# Side-chain swaps in a minibinder against Pathogenicity locus

The target is Pathogenicity locus, from Bacillales, possibly a single domain of it.

Target sequence: MLRKQKVKLAAIASFQTHDLARVLGCTEERAKLLIALAQFQTIPSAGPDLAKHVIDLGVYSLAELKGKDPAELFDQLERLYGFRIDPCVEDGIRLMVHHAETPCSGKRWWDFTEERKWYRQKHGYPDTRPER

Starting binder sequence: ESLEKRVVRQARREYRRRYGTDNSYVEDMFDEFLNADSIEDDDFDSFLNFLADFFGEDPDDLYRKLAQ

Folding the sequences together gives this model.
């Protein structure tokens, strides 16, 4: 099941925006979104919700994540939503930044949980963090 | 079924009992381990460490409890 889903995602992820828009009869904005969602979900352990979180950060390609600070991205996402989100979401963002910088590493989002916990124990969260 | 998959299934049952099914990241993790043809030792260790923290338990104690 998951292998079959990843094959379908890889096919969508390989389209040029114009070509997918033409094939689906949709806007180029819609095609761009679908391609980005598919590309993110080809990454092992990256599901639909992680892909959506990355899109909500305004990111439509892995290249845009290179050199980014994943803790800052998580804090940006909480500010955007206006409430605290599950810390696993930061682990997912850490995976996405790592994959952008080191493709084919074999990492999963739960490989970053210890790193996130250590980081937050040492550095905490920004003063602007939502209350709840 | 392998001992590791039995442990994953028991861990999923206990996680769902405590926290429900609303965390899609955690549900996707369980699905990946249960649907895999095999589970690498390093992946299984990462899984146990992650869940032990959620359950507030030592990873080895958690493993022994779930492997019964």
């Amino acid at each position: 099941m998951l292998r079959k889903q990843k094959v379908k995602l890889a096919a969508i992820a390989s389209f040029q925006t114009h070509d997918l828009a033409r094939v689906l009869g949709c806007t180029e904005e819609r095609a761009k979104l679908l391609i980005a969602l598919a590309q993110f979900q080809t990454i092992p352990s990256a599901g639909p919700d992680l892909a959506k979180h990355v899109i909500d950060l305004g990111v439509y390609s892995l290249a845009e994540l290179k050199g980014k600070d994943p803790a800052e991205l998580f804090d940006q996402l909480e500010r955007l939503y206006g409430f605290r989100i599950d810390p696993c979401v930061e682990d997912g963002i850490r995976l996405m930044v790592h994959h952008a910088e080191t493709p084919c590493s074999g990492k999963r989002w739960w490989d970053f949980t210890e790193e996130r916990k250590w980081y937050r124990q040492k550095h905490g969260y920004p003063d602007t963090r939502p209350e709840r | 079924e392998s001992l590791e998959k039995r442990v994953v299934r028991q861990a999923r049952r206990e996680y769902r009992r405590r926290y429900g099914t609303d965390n899609s990241y955690v549900e996707d993790m369980f699905d990946e381990f249960l649907n895999a043809d095999s589970i690498e030792d390093d992946d299984f260790d990462s899984f146990l460490n992650f869940l032990a923290d959620f359950f507030g338990e030592d990873p080895d104690d958690l493993y022994r409890k779930l492997a019964q």

All structures and binding outcomes described here are computed predictions, not measurements.

## D43L

Predicted engagement of the target by the D43L variant intensifies greatly. Asp43, in the binder's third helix, sits close to the target's Asp111, and both carry a negative charge. Leucine removes that pairing, rests against the target's Arg108 and makes a backbone hydrogen bond to its Trp110. Nearby, binder Ser46 settles against the target's Trp110 and Asp111, although binder Phe50 and Asp53 give up some packing. Relief of repulsion and a closer local fit probably both contribute. D43L is carried forward.

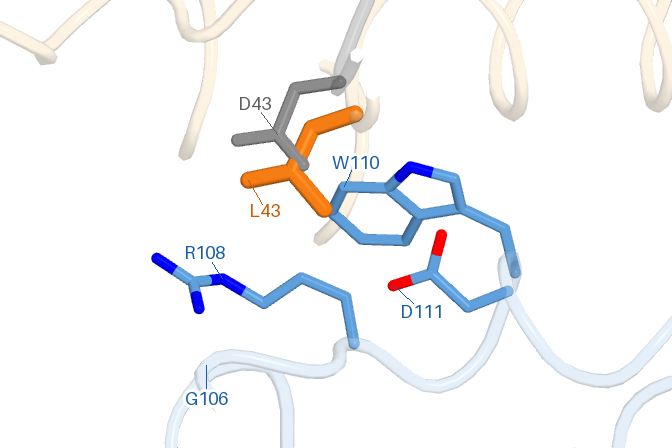
D43L beside target Gly106, Arg108, Trp110 and Asp111, with the old side chain gray, the new one orange and the target's residues blue. Each close-up shows one of several predicted models, with close polar atoms joined by dashes; the text goes by what most predictions agree on, which may be fewer bonds.

## I39Y+L43S

Our model estimates that I39Y+L43S sharply diminishes binding. Binder position 39 lies in a loop and makes no lasting contact with the target as either isoleucine or tyrosine. At position 43, serine loses the packing against target Arg108 and the backbone hydrogen bond to target Trp110, which it now only grazes. Binder Ser46 also slips off that tryptophan. The visible losses cluster around position 43, but this pair cannot separate the two swaps. Neither is kept.

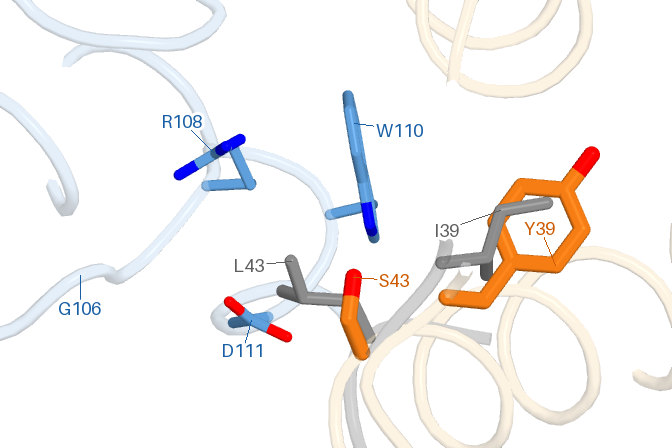
L43S and I39Y, with target Gly106, Arg108, Trp110 and Asp111.

## F33L+F47M

With F33L+F47M, predicted binding improves. Leu33, in the binder's second helix, lies against target Trp110 as the phenylalanine did, while position 47, in the third helix, only brushes that ring before and after. Elsewhere, binder Tyr25 gains contact with target Asp49, and binder Val26 loses contact with target Trp109. These small shifts do not clearly explain the gain, and neither swap can take the credit alone. Both are carried forward.

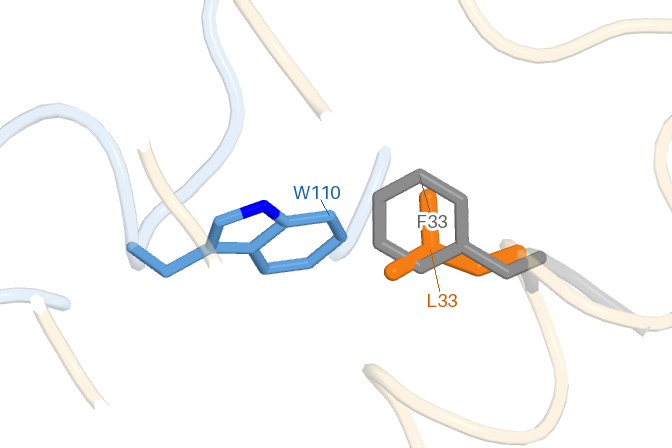
F33L next to target Trp110.

## D53S

It would seem that D53S leaves predicted affinity for the target lower. Asp53, in the binder's third helix, forms a salt bridge with Lys117 on a target helix. Serine still touches the lysine but offers no opposite charge, which is the likeliest reason for the decline. Binder Val26 also regains target Trp109, while binder Tyr25 loses target Asp49. Asp53 stays.

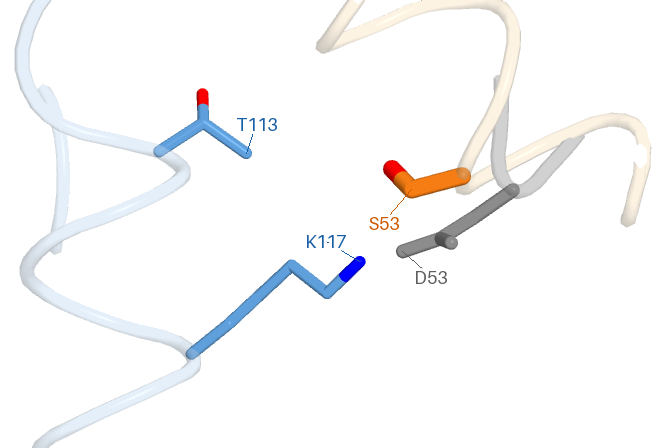
D53S with target Thr113 and Lys117.

## L43S

The binder bearing L43S alone is predicted to underperform the best design so far. In that design, Leu43 lies against both Arg108 and Trp110 of the target. Serine keeps the backbone hydrogen bond to Trp110 and adds another hydrogen bond to it, but loses the packing on both residues. The polar contact apparently does not repay the surface that a longer side chain covers. The decline is milder than with I39Y+L43S, though the parent design also differs. Leu43 is retained.

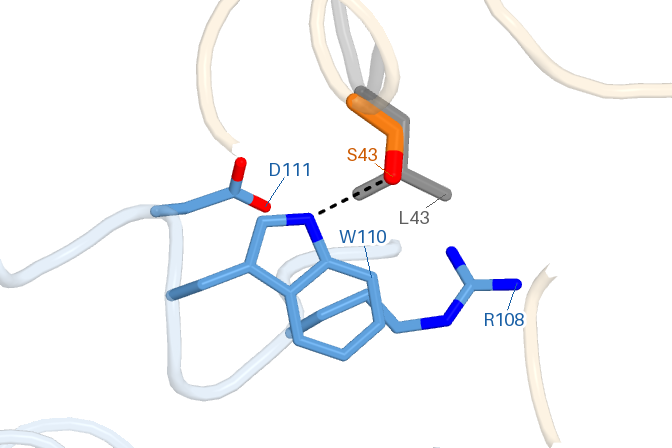
L43S among target Arg108, Trp110 and Asp111.

## F54R

Modelled engagement of the target intensifies with F54R. Phe54, in the binder's third helix, has no stable partner on the target. Arginine, long and positively charged, reaches Asp86 in a target loop and forms a salt bridge, and binder Val26 returns to target Trp109. The new charge pair plausibly accounts for the gain, since it recruits a position that had made no steady contact. F54R is carried forward.

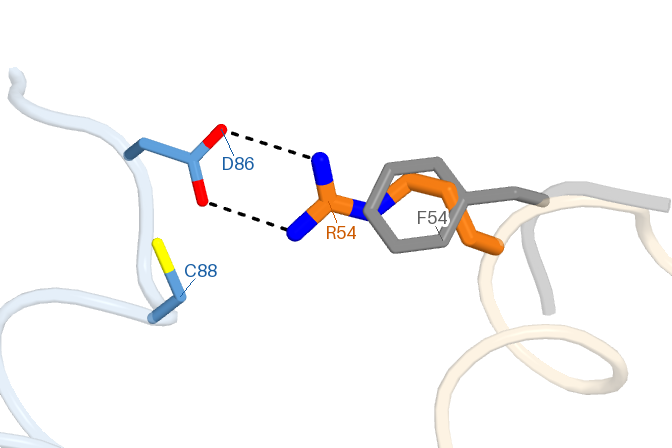
F54R with target Asp86 and Cys88.

## Y25W

Our model estimates that Y25W leaves binding about the same. Tyr25, in the binder's second helix, nestles among the target's Asp49, Leu50, His53, Cys88, Val89 and Trp109, with a hydrogen bond to His53 and a backbone hydrogen bond to Trp109. Tryptophan keeps most of this packing and reaches target Gly92, but gives up His53 and both bonds. Among other shifts, binder Ser24 loses its hydrogen bond to target Asp49, while binder Asp53 gains a salt bridge with target Arg116. Gains and losses appear to cancel, and Tyr25 stays.

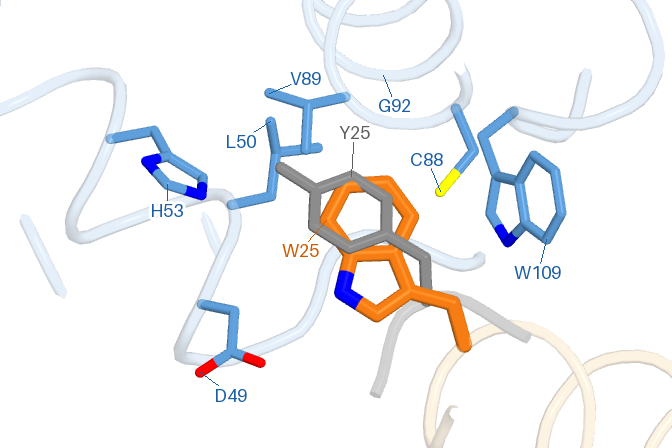
Y25W among target Asp49, Leu50, His53, Cys88, Val89, Gly92 and Trp109.

## M29Q+F50L

For M29Q+F50L, predicted binding worsens greatly. Met29, in the binder's second helix, lies across the target's Trp109 and Trp110, and Phe50, in its third, meets the target's Cys88, Trp109 and Thr113. The variant cannot be placed reliably on the target, so its contacts are unknown. Making one side chain polar and the other smaller may undermine the hydrophobic center of the interface. Neither swap is kept.

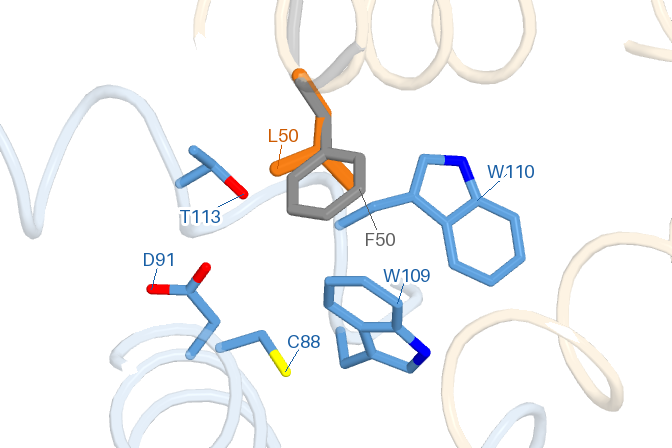
F50L, with the variant laid onto the earlier design's pose, beside target Cys88, Asp91, Trp109, Trp110 and Thr113.

## M29Q

On its own, M29Q would seem to leave computed affinity far lower. Glutamine still reaches the target's Trp109 and Trp110 and even adds its Arg108. Around target Trp110, binder Met47 and Phe50 gain contact, but binder Glu32 and Ser46 lose theirs and Leu43 loses its backbone hydrogen bond. Glutamine is close to methionine in size, so the likely problem is chemical: an amide is costly to bury against aromatic rings, where a thioether sits comfortably. This swap suffices for a large loss, leaving the effect of F50L unresolved. Met29 stays.

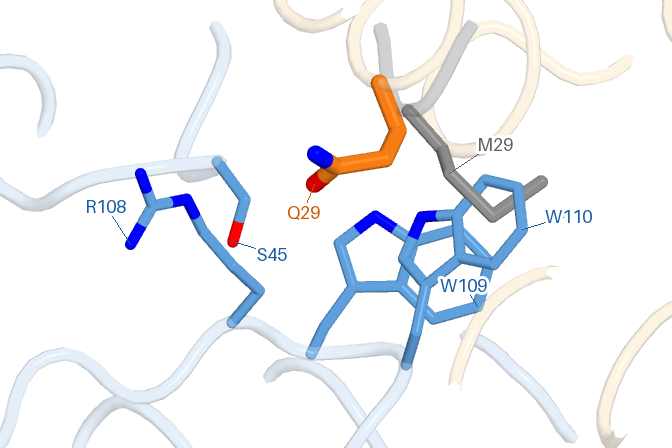
M29Q with target Ser45, Arg108, Trp109 and Trp110.

## M47L

The binder bearing M47L is expected to perform like the best design so far. Both side chains merely skim target Trp110 from the binder's third helix, and binder Glu32 loses contact with that ring at no evident cost. Such a marginal position seems to accept either hydrophobic residue. Met47 remains.

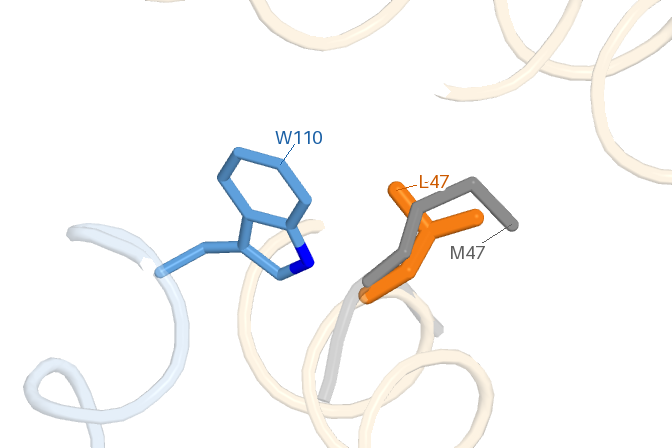
M47L near target Trp110.

## S24H+M29F

Predicted engagement by the S24H+M29F variant wanes steeply. Both positions lie in the binder's second helix, where Ser24 hydrogen-bonds to target Asp49 and Met29 covers the target's Trp109 and Trp110. No trustworthy bound arrangement emerges for the variant. Bulky rings may fit poorly where a small hydroxyl and a flexible chain sat, but either swap, or both, could be responsible. Neither is carried forward.

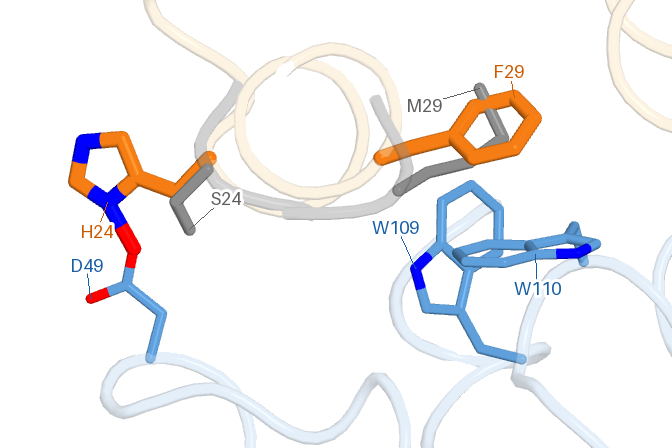
M29F and S24H with target Asp49, Trp109 and Trp110.

## L43Q

Our model estimates that L43Q makes little difference to binding. Glutamine preserves the packing against target Arg108 and the backbone hydrogen bond to target Trp110. It trades leucine's packing on that tryptophan for hydrogen bonds to it and to target Asp111. Set beside aspartate and serine, this suggests that binder position 43 benefits from an uncharged side chain long enough to reach Arg108, whether polar or not. Leu43 stays.

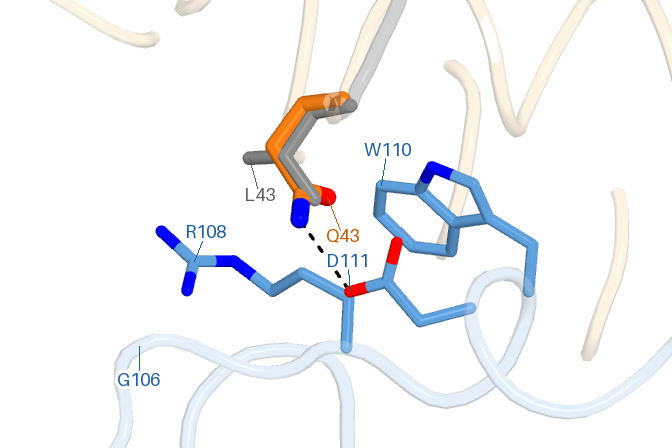
L43Q with target Gly106, Arg108, Trp110 and Asp111.

## S46F

The predicted consequence of S46F is that binding worsens severely. Ser46, in the binder's third helix, tucks against the target's Trp110 and Asp111 and hydrogen-bonds to the latter. Phenylalanine loses that bond and meets the target's Trp109, Trp110 and Thr113, and the binder shifts its position. Binder Val26 and Met29 come off Trp109, and binder Leu33 comes off Trp110. The ring probably acts as a wedge, making its own contacts at the expense of others. Ser46 is retained.

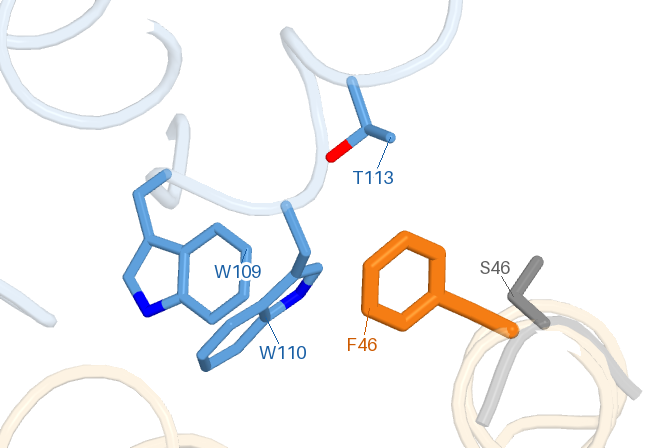
S46F, with the old binder laid onto the new pose, beside target Trp109, Trp110 and Thr113.

## Y25W+N49R

It would seem that Y25W+N49R leaves modelled affinity about where it was. Binder Trp25 again exchanges target His53 for Gly92 and forfeits the tyrosine's hydrogen bonds. In the binder's third helix, Arg49 keeps the asparagine's contact with target Glu114 and adds a salt bridge to it. Since Y25W alone is also neutral, that bridge appears to add little, perhaps because water competes for the charges. Neither swap is adopted.

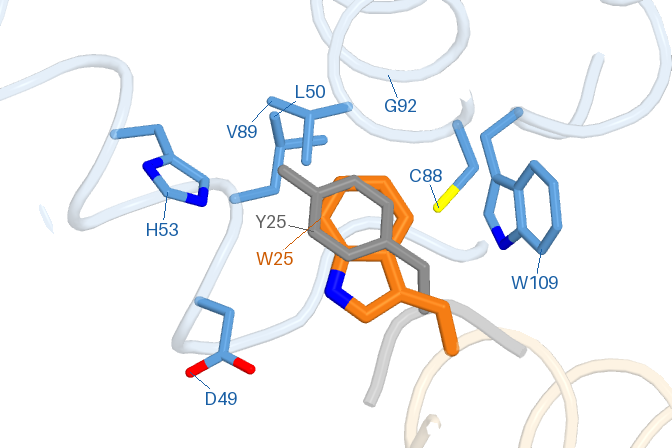
Y25W surrounded by target Asp49, Leu50, His53, Cys88, Val89, Gly92 and Trp109.

## N35F

The binder bearing N35F is predicted to perform much like the best design so far. Position 35, in the binder's second helix, touches target Leu2 as either asparagine or phenylalanine. The ring finds no further partner, which may be why the added hydrophobic surface brings no benefit. Asn35 stays.

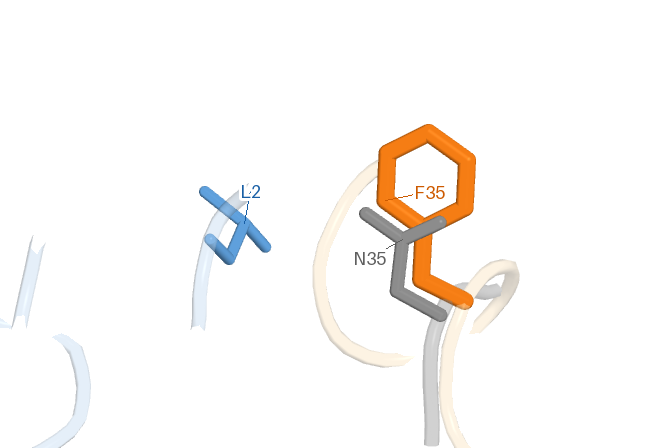
N35F beside target Leu2.

## L43Y+S46V

Computed engagement of the target wanes sharply with L43Y+S46V. In the binder's third helix, Tyr43 still reaches target Arg108 but loses both the packing and the backbone hydrogen bond at target Trp110. Binder Val46 keeps Trp110 but, lacking a hydroxyl, loses the hydrogen bond to target Asp111, along with the packing there. Binder Leu33 and Asn49 also part from the target's Trp110 and Glu114, respectively. Extra bulk may crowd this region, though neither swap is tested alone. Both are set aside.

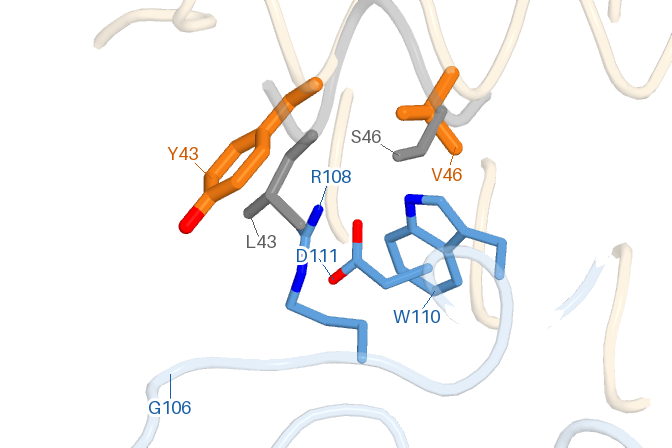
L43Y and S46V with target Gly106, Arg108, Trp110 and Asp111.

## N49H

Our model estimates that N49H leaves binding essentially unchanged. Histidine rests against target Glu114 just as asparagine does. Together with the arginine variant, this suggests that binder position 49 tolerates a range of polar side chains. Asn49 remains.

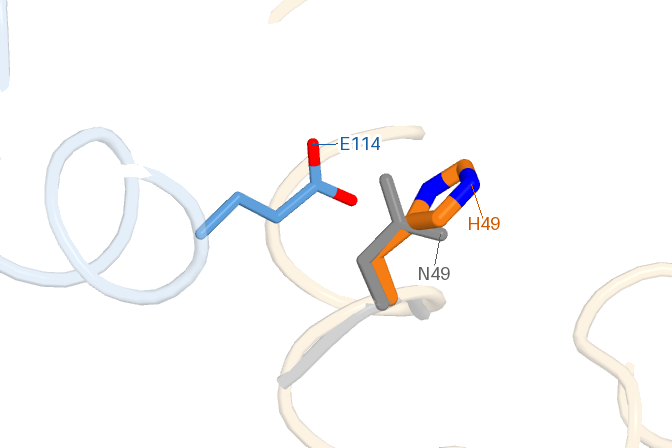
N49H beside target Glu114.

## The final design: F33L+D43L+F47M+F54R

The best design overall carries F33L+D43L+F47M+F54R. It is predicted to bind far better than the starting binder, and its interface is modelled with confidence.

Final binder sequence: ESLEKRVVRQARREYRRRYGTDNSYVEDMFDELLNADSIEDDLFDSMLNFLADRFGEDPDDLYRKLAQ

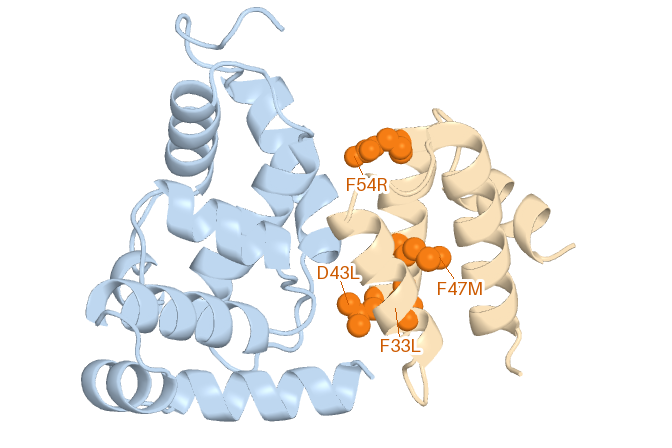
The whole final complex, with the target pale blue, the binder pale orange and the side chains that differ from the start as orange spheres.

## What this target wants from a binder

The predictions favor a close hydrophobic fit around the target's Trp109 and Trp110, supplied by binder Tyr25, Val26, Met29, Leu33, Leu43 and Phe50. They favor nonpolar methionine at binder position 29, tyrosine or tryptophan at 25, and a small hydrogen-bonding serine at 46. Position 43 does best with an uncharged side chain of medium length, leucine or glutamine, that reaches target Arg108 while preserving the backbone hydrogen bond to Trp110.

Around this center, they favor complementary charges: binder Asp53 opposite target Lys117, and binder Arg54 opposite target Asp86. Binder Asn23, Ser24 and Glu32 add polar links to the target's Asp86, Asp49 and Arg108, respectively, though none is varied alone. Binder positions 35 and 49 tolerate the swaps tried, and 47 accepts methionine or leucine.

The predictions disfavor aspartate or serine at binder position 43, glutamine at 29, a bulky ring at 46 and loss of the negative charge at 53. New contacts alone are a poor guide, since a side chain can touch more of the target and still lower predicted binding, apparently by unsettling the fit around the two tryptophans.